# Nanobody design against Thermus PilA

The target is PilA from Thermus: MAFVGKTAGGRPLEANRRSSNDTIVQSYLREVQKYQEMYYGFNRRYAQNLAQLKALVPPIEDPPTNPPVTVRFVTTGVDYNREYCVVAGTNVGQYWYQATSKGVRVRTDAPATGAAPTSCDFTLY

The starting nanobody, numbered sequentially along its chain: QVQLQESGGGSVQAGGSLRLSCVASGSPISLYVVDWYRQAPGKQRELVAGISRIGNTDYGDFVKGRFTISRDNAKNTVYLQMDSLKPEDTAVYYCAAKYYSLYSPAKEYWGHGTQVTVSS

Backbone model:
Amino acid sequence: MAFVGKTAGGRPLEANRRSSNDTIVQSYLREVQKYQEMYYGFNRRYAQNLAQLKALVPPIEDPPTNPPVTVRFVTTGVDYNREYCVVAGTNVGQYWYQATSKGVRVRTDAPATGAAPTSCDFTLY
Amino acid sequence: QVQLQESGGGSVQAGGSLRLSCVASGSPISLYVVDWYRQAPGKQRELVAGISRIGNTDYGDFVKGRFTISRDNAKNTVYLQMDSLKPEDTAVYYCAAKYYSLYSPAKEYWGHGTQVTVSS
């Protein structure tokens, strides 16, 4: 028995798949935000790498591996005594995303299949 | 919920010293990151000093070693020792207590401020 699927709501199946993968990226970045707030509470500065967040109790979990999520801390141009910037993406998603203390934002200038952003876009806030 | 009351402000001549106190009630101050901010008329509020729950500190660049933040959890109080005061330090000084956890958004509580006036 063959099943031929079309998107619910009028989107192509591939776009739905990529959008669902972007949701996984965003969910991990919200976890990063929570851990960054806890880290700040103890240190009066934000964590600059994942190892610092893993030193908390409980430690932050590793990024997802299915699909694989790449996570980068952007330190250039960011004063971690007062803010942070973490970018994340998956090559089977649509875009890279960034997180700061002010929220998670899509980087529409950074397709998921391209390189991770090397700068933070604070104009998105 | 914590309530904060600043005290210790006043008038002093340049080169003098003041000690500000931020006394907490309704909650133990030990649960909070505590910051001191200041705001002069026509200027943006700026960080003066902050102290973590475990005693790590940070200072605004303009402080240049002249101010010291400390906490005394037994007295439910955070202090700002201000030495070598300059007229540029004239402002209203506020303490803020900030609660950080994995389970809820950070919560901020503010005092009403204390005036510091440094005359030349």

Nothing here has been tested in an assay; all structures and effects on binding are model predictions.

## Across the binding loops

The first mutant, G50D/R53Y in CDR2, comes out behind the starting design in the prediction. Neither can be placed on the target with confidence, so there are no reliable contacts to explain the difference. The starting design remains the template, the best design so far and the basis for the next mutant.

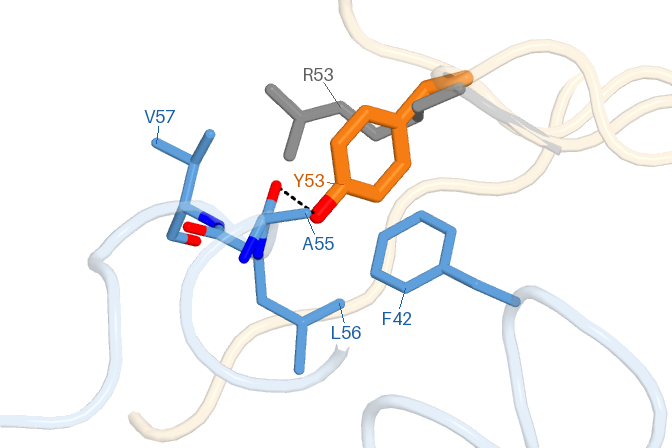
R53Y near target F42, A55, L56 and V57, with the old side chain in gray, the new one in orange and target residues in blue. These views use one predicted model apiece and draw its polar contacts as dashes; the text goes by what most predictions agree on, which may be fewer bonds.

V33P/Y103E/K107L is expected to enhance affinity, and it becomes the template. A defined binding mode now appears. In CDR1, P33 rests against target F42, and in CDR3, E103 forms a salt bridge with target K34, while L107 makes no lasting contact. Proline's compact, nonpolar ring suits an aromatic neighbor, and glutamate complements lysine's charge, but the three mutations arrive together and none can be credited alone.

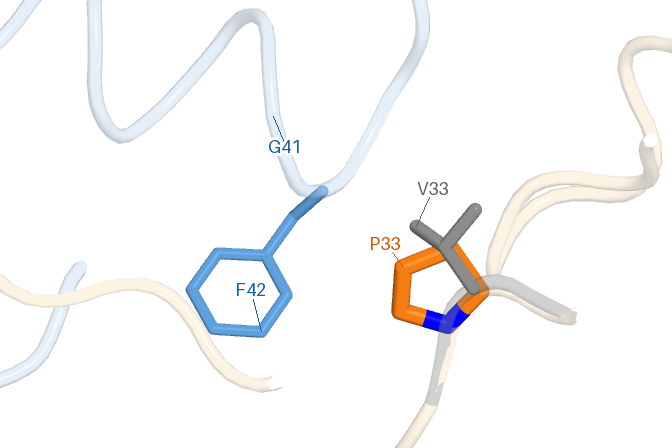
V33P beside target G41 and F42.

## CDR2 and the target's G41–R45 stretch

With I51Q/N56Y/Y100S, predicted affinity decreases sharply. In the template, binder N56 hydrogen-bonds to the backbone of target N43, binder Y100 lies against target G41 and F42, and binder I51 has no consistent contact. The mutant has no well-defined binding mode. Trading a small amide for a bulky ring at 56, or an aromatic surface for serine at 100, could each contribute.

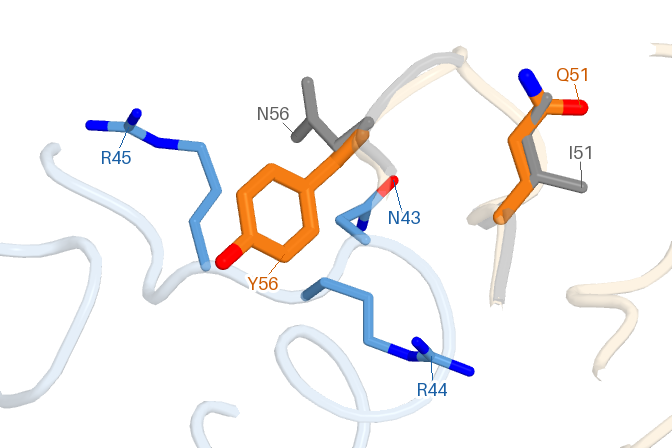
N56Y and I51Q near target N43, R44 and R45.

S52G comes out ahead in the prediction and is carried forward. The serine sat against target N43 and R44, whereas glycine only grazes these two and F42. Nearby, binder N56 gives up its hydrogen bond to the N43 backbone and settles against target R44. Removing the side chain may let CDR2 fit more comfortably along this stretch.

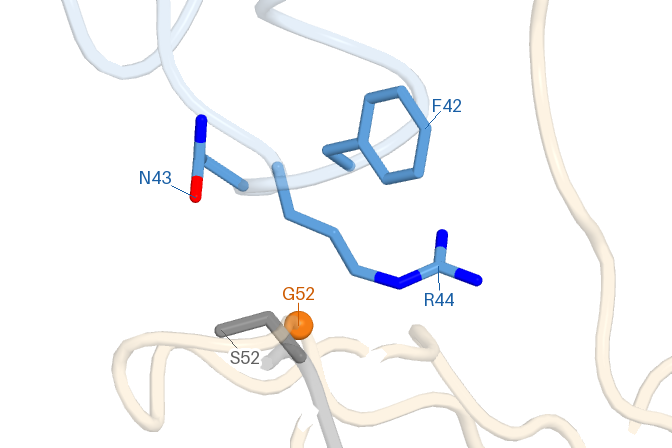
S52G next to target F42, N43 and R44.

The predicted effect of P33N/Y99F is strongly negative. Both original residues lean on target F42, and without them the model finds no convincing placement. Asparagine puts a polar amide where a nonpolar ring was, while phenylalanine keeps tyrosine's ring and loses only its hydroxyl. That makes P33N the likelier cause, although the two are not separated.

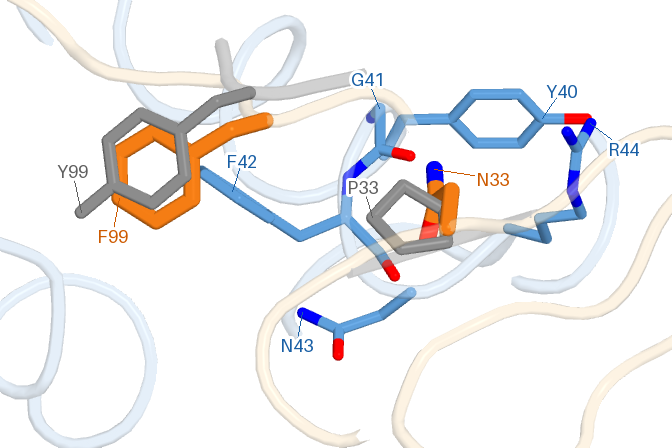
P33N and Y99F around target Y40, G41, F42, N43 and R44.

P33N/G50E/N56Q is expected to be a much weaker binder, again without a settled position on the target. Besides replacing the proline on target F42, it adds a long acidic side chain where binder G50 just brushed target R44. It also lengthens binder N56, which in the template hydrogen-bonds to the target's R44 backbone and to N81 while lying against R44 and R45. Glutamine has the same amide, but its extra carbon may carry that group past these partners.

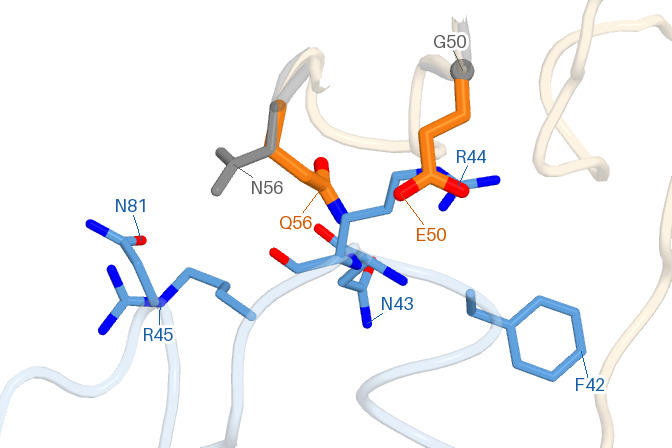
N56Q and G50E near target F42, N43, R44, R45 and N81.

## Around target R44

D35F, in CDR1, is expected to reduce affinity severely. Binder D35 forms a salt bridge with target R44. Phenylalanine removes the negative charge and adds bulk, and the mutant no longer docks reliably. As a lone mutation, it suggests that this small acidic residue helps anchor the complex.

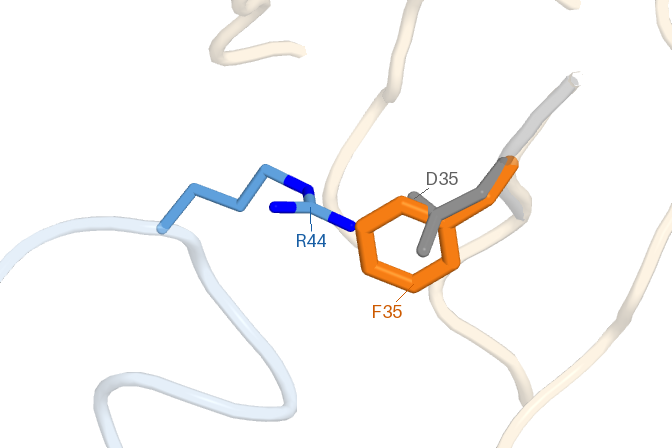
D35F beside target R44.

G50S leaves predicted affinity essentially unchanged, so the template keeps its glycine. Where glycine made only glancing contact with target R44, serine hydrogen-bonds to it. Binder P33 also comes to rest against that arginine, and binder Y100 gains a hydrogen bond to it. There is apparently room for a small polar side chain, but the added contacts bring no net benefit, perhaps because polar groups must shed water to make them.

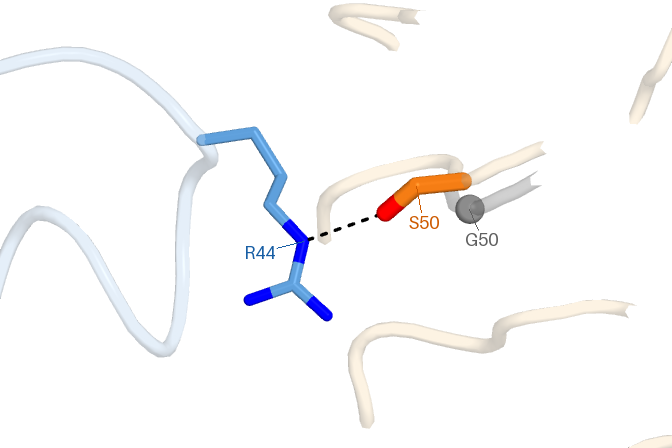
G50S beside target R44.

I51W falls behind the template in the prediction. Isoleucine and tryptophan both only skim target R44, so the larger ring gains nothing, and binder N56 loses its packing against that arginine. The added bulk may disturb the way CDR2 presents its other residues.

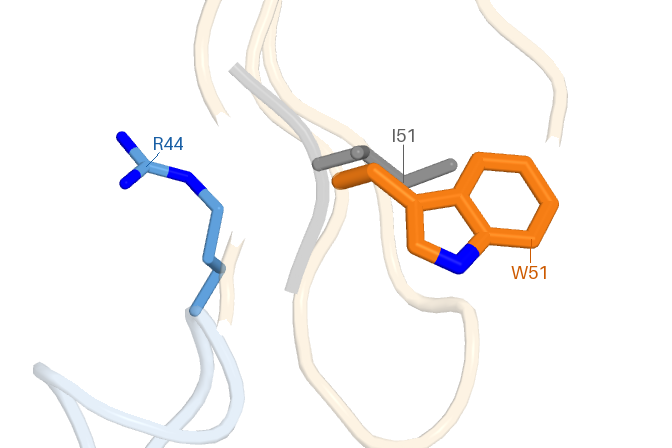
I51W near target R44.

## CDR2, CDR3 and the target's helical surface

Predicted affinity increases with Y59R/A106P, which becomes the new template. Neither position, 59 in CDR2 or 106 in CDR3, touches the target consistently before or after, so contacts do not explain the gain. Proline might stiffen CDR3 in a useful shape, but that is conjecture, and the arginine could matter as much.

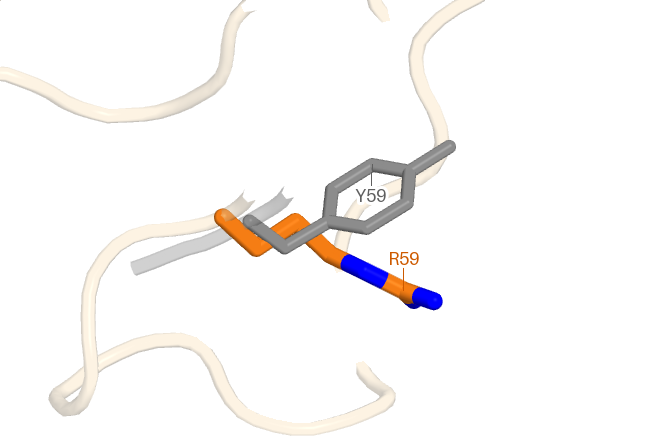
Y59R, with no target residue close enough to be drawn.

G52L/I54V/L102I comes out far behind in the prediction. In the template, binder I54 lies against target N43 and R45, and binder L102 covers a largely nonpolar patch formed by target K34, Y35, M38 and P58. The mutant cannot be positioned with confidence. Valine shortens the reach of 54 and isoleucine moves the branch point at 102, while leucine at 52 adds bulk where removing even a serine had helped. Any of these could be responsible.

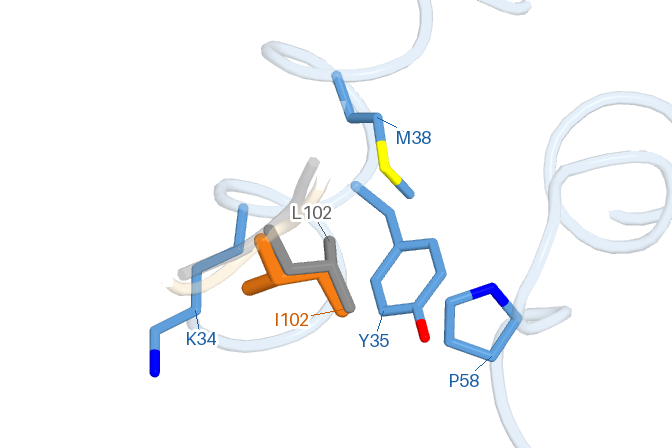
L102I against target K34, Y35, M38 and P58.

R53M/L102V is expected to be a weaker binder. Methionine preserves what arginine did, pressing on target F42 and forming a backbone-to-backbone hydrogen bond with it. The shorter valine still meets target K34, Y35 and M38 but no longer reaches P58. Binder I54 also loses contact with target R45, and binder E103 ends up near the like-charged target E31. Reduced coverage of the patch is a plausible cause, though the loss of charge at 53 cannot be ruled out.

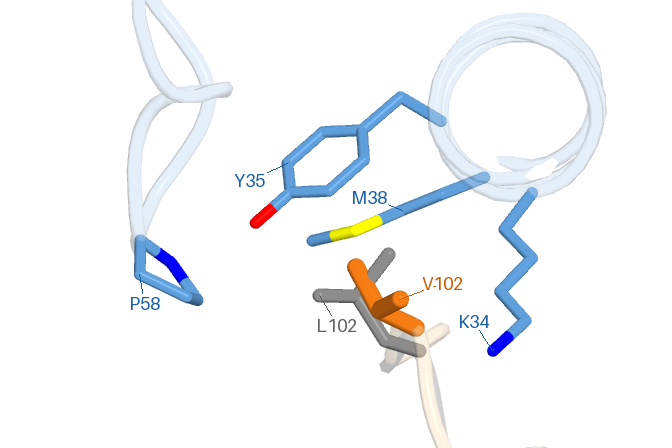
L102V against target K34, Y35, M38 and P58.

For G52N/R53S, the predicted effect is large and negative, and the binding mode becomes uncertain. Asparagine introduces a side chain where glycine passes close to target F42, N43 and R44. Serine could in principle keep the backbone hydrogen bond from 53 to target F42, but it offers much less surface than arginine to lay against the ring.

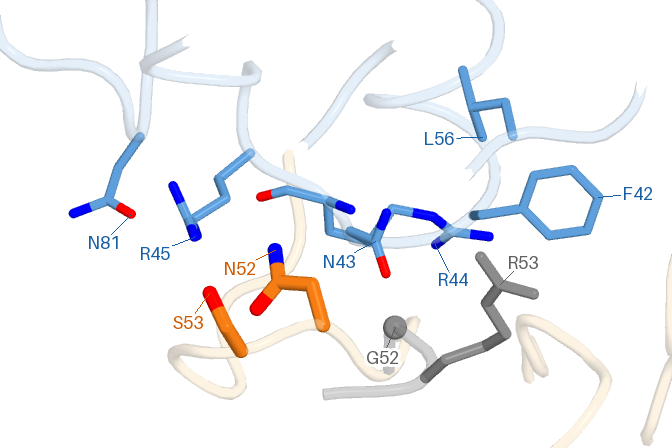
G52N and R53S near target F42, N43, R44, R45, L56 and N81.

R53P/L102Y is likewise expected to reduce affinity greatly, and no dependable complex emerges. Proline lacks a backbone NH and restricts the chain's shape, which could disrupt the backbone pairing of binder R53 with target F42. Tyrosine is larger and more rigid than leucine and may not fit the patch around target M38. The two effects cannot be told apart.

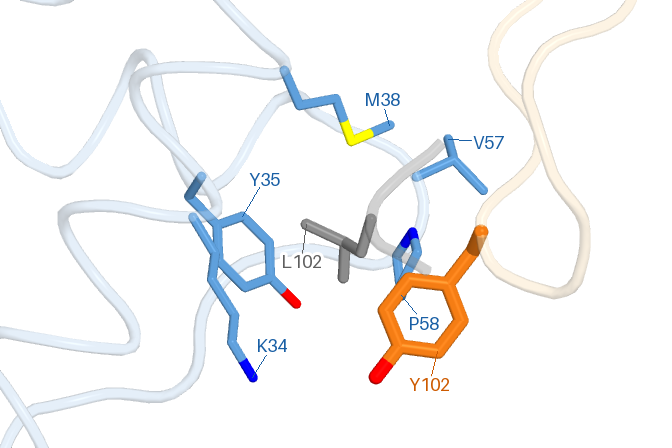
L102Y near target K34, Y35, M38, V57 and P58.

## Facing target F42 and R44

G52Q alone produces a steep drop in predicted affinity. Glycine's light contact with target F42, N43 and R44 gives way to a complex the model cannot define. This mutant isolates position 52, and it agrees with the leucine and asparagine mutants and with glycine's advantage over serine: there seems to be very little room here.

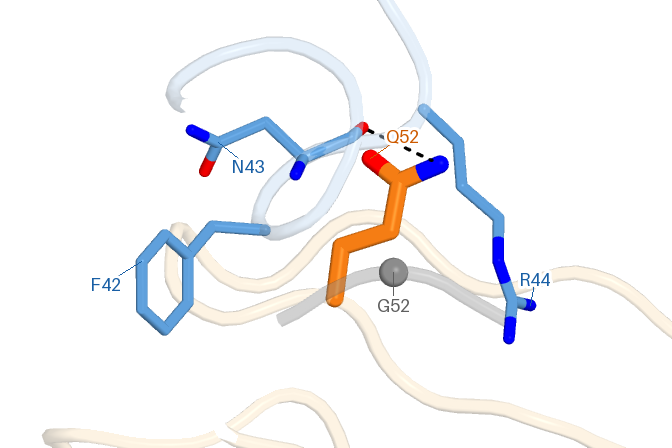
G52Q next to target F42, N43 and R44.

P33M lands well behind the template in the prediction. Proline rested on target F42, whereas methionine meets target Y40, G41 and R44, and the nanobody shifts. Binder R53 gains packing and a backbone hydrogen bond with target G41, and binder I54 now pairs with the F42 backbone. Meanwhile, binder I54 leaves target R45, binder N56 loses its bond to the target R44 backbone, and binder Y99 comes off target F42. Nonpolar character is apparently not enough at 33, where the long side chain seems to push CDR2 out of register.

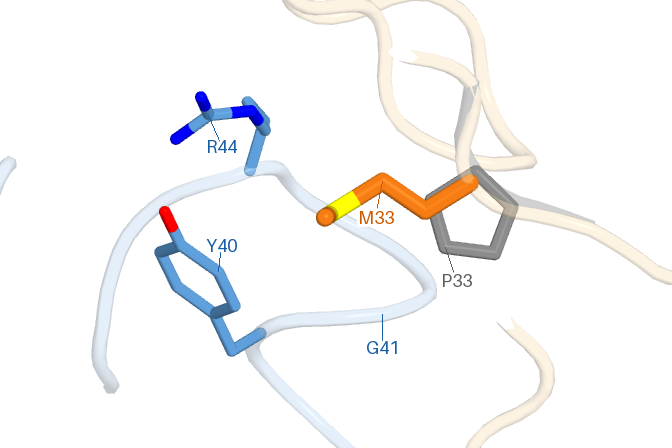
P33M among target Y40, G41 and R44.

With D35Y, the nanobody is expected to be a far weaker binder. The aspartate's salt bridge with target R44 is gone, and no clear binding mode remains. Tyrosine's hydroxyl does not rescue the result seen with phenylalanine. Both rings remove a charge and add volume, so either change may account for the loss.

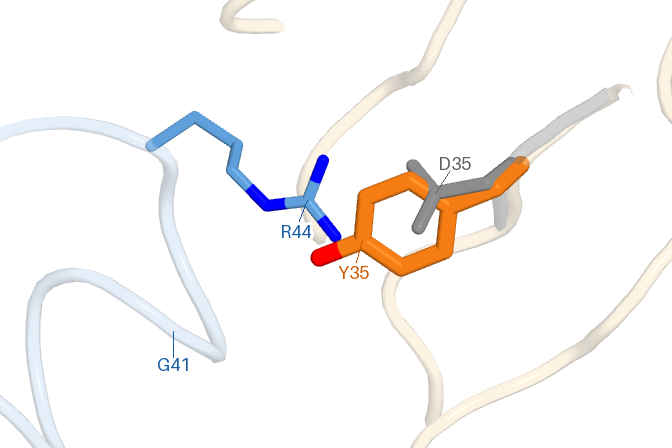
D35Y near target G41 and R44.

## The interface as a whole

The best design carries V33P/S52G/Y59R/Y103E/A106P/K107L. It comes out far ahead of the starting nanobody in the prediction, although its modelled interface is only moderately confident.

Its sequence is: QVQLQESGGGSVQAGGSLRLSCVASGSPISLYPVDWYRQAPGKQRELVAGIGRIGNTDRGDFVKGRFTISRDNAKNTVYLQMDSLKPEDTAVYYCAAKYYSLESPPLEYWGHGTQVTVSS

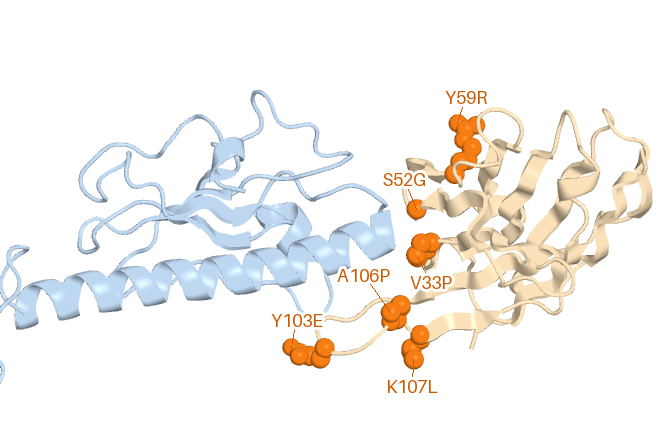
The final complex, with the target in pale blue, the binder in pale orange and side chains that differ from the start as orange spheres.

The predictions favor a binder that surrounds target F42 with a compact proline at 33, aromatic rings at 99 and 100, and a long side chain at 53 whose backbone can pair with that of F42. For the target's R44–R45 loop, they favor a small acidic residue at 35, isoleucine at 54 against N43 and R45, and asparagine at 56 bonding to the R44 backbone and N81. Leucine at 102 spans the target's K34, Y35, M38 and P58 patch. The preferences at 53, 54, 56, 99, 100 and 102 are less certain, since these positions change only in combination.

Binder position 52 does best as glycine, and 50 tolerates glycine or serine. The predictions argue against larger side chains at 52, aromatic residues at 35, tryptophan at 51 and a long side chain at 33. Extra contacts around target R44 do not in themselves raise predicted affinity, and what seems to count is keeping CDR2 in register along the target.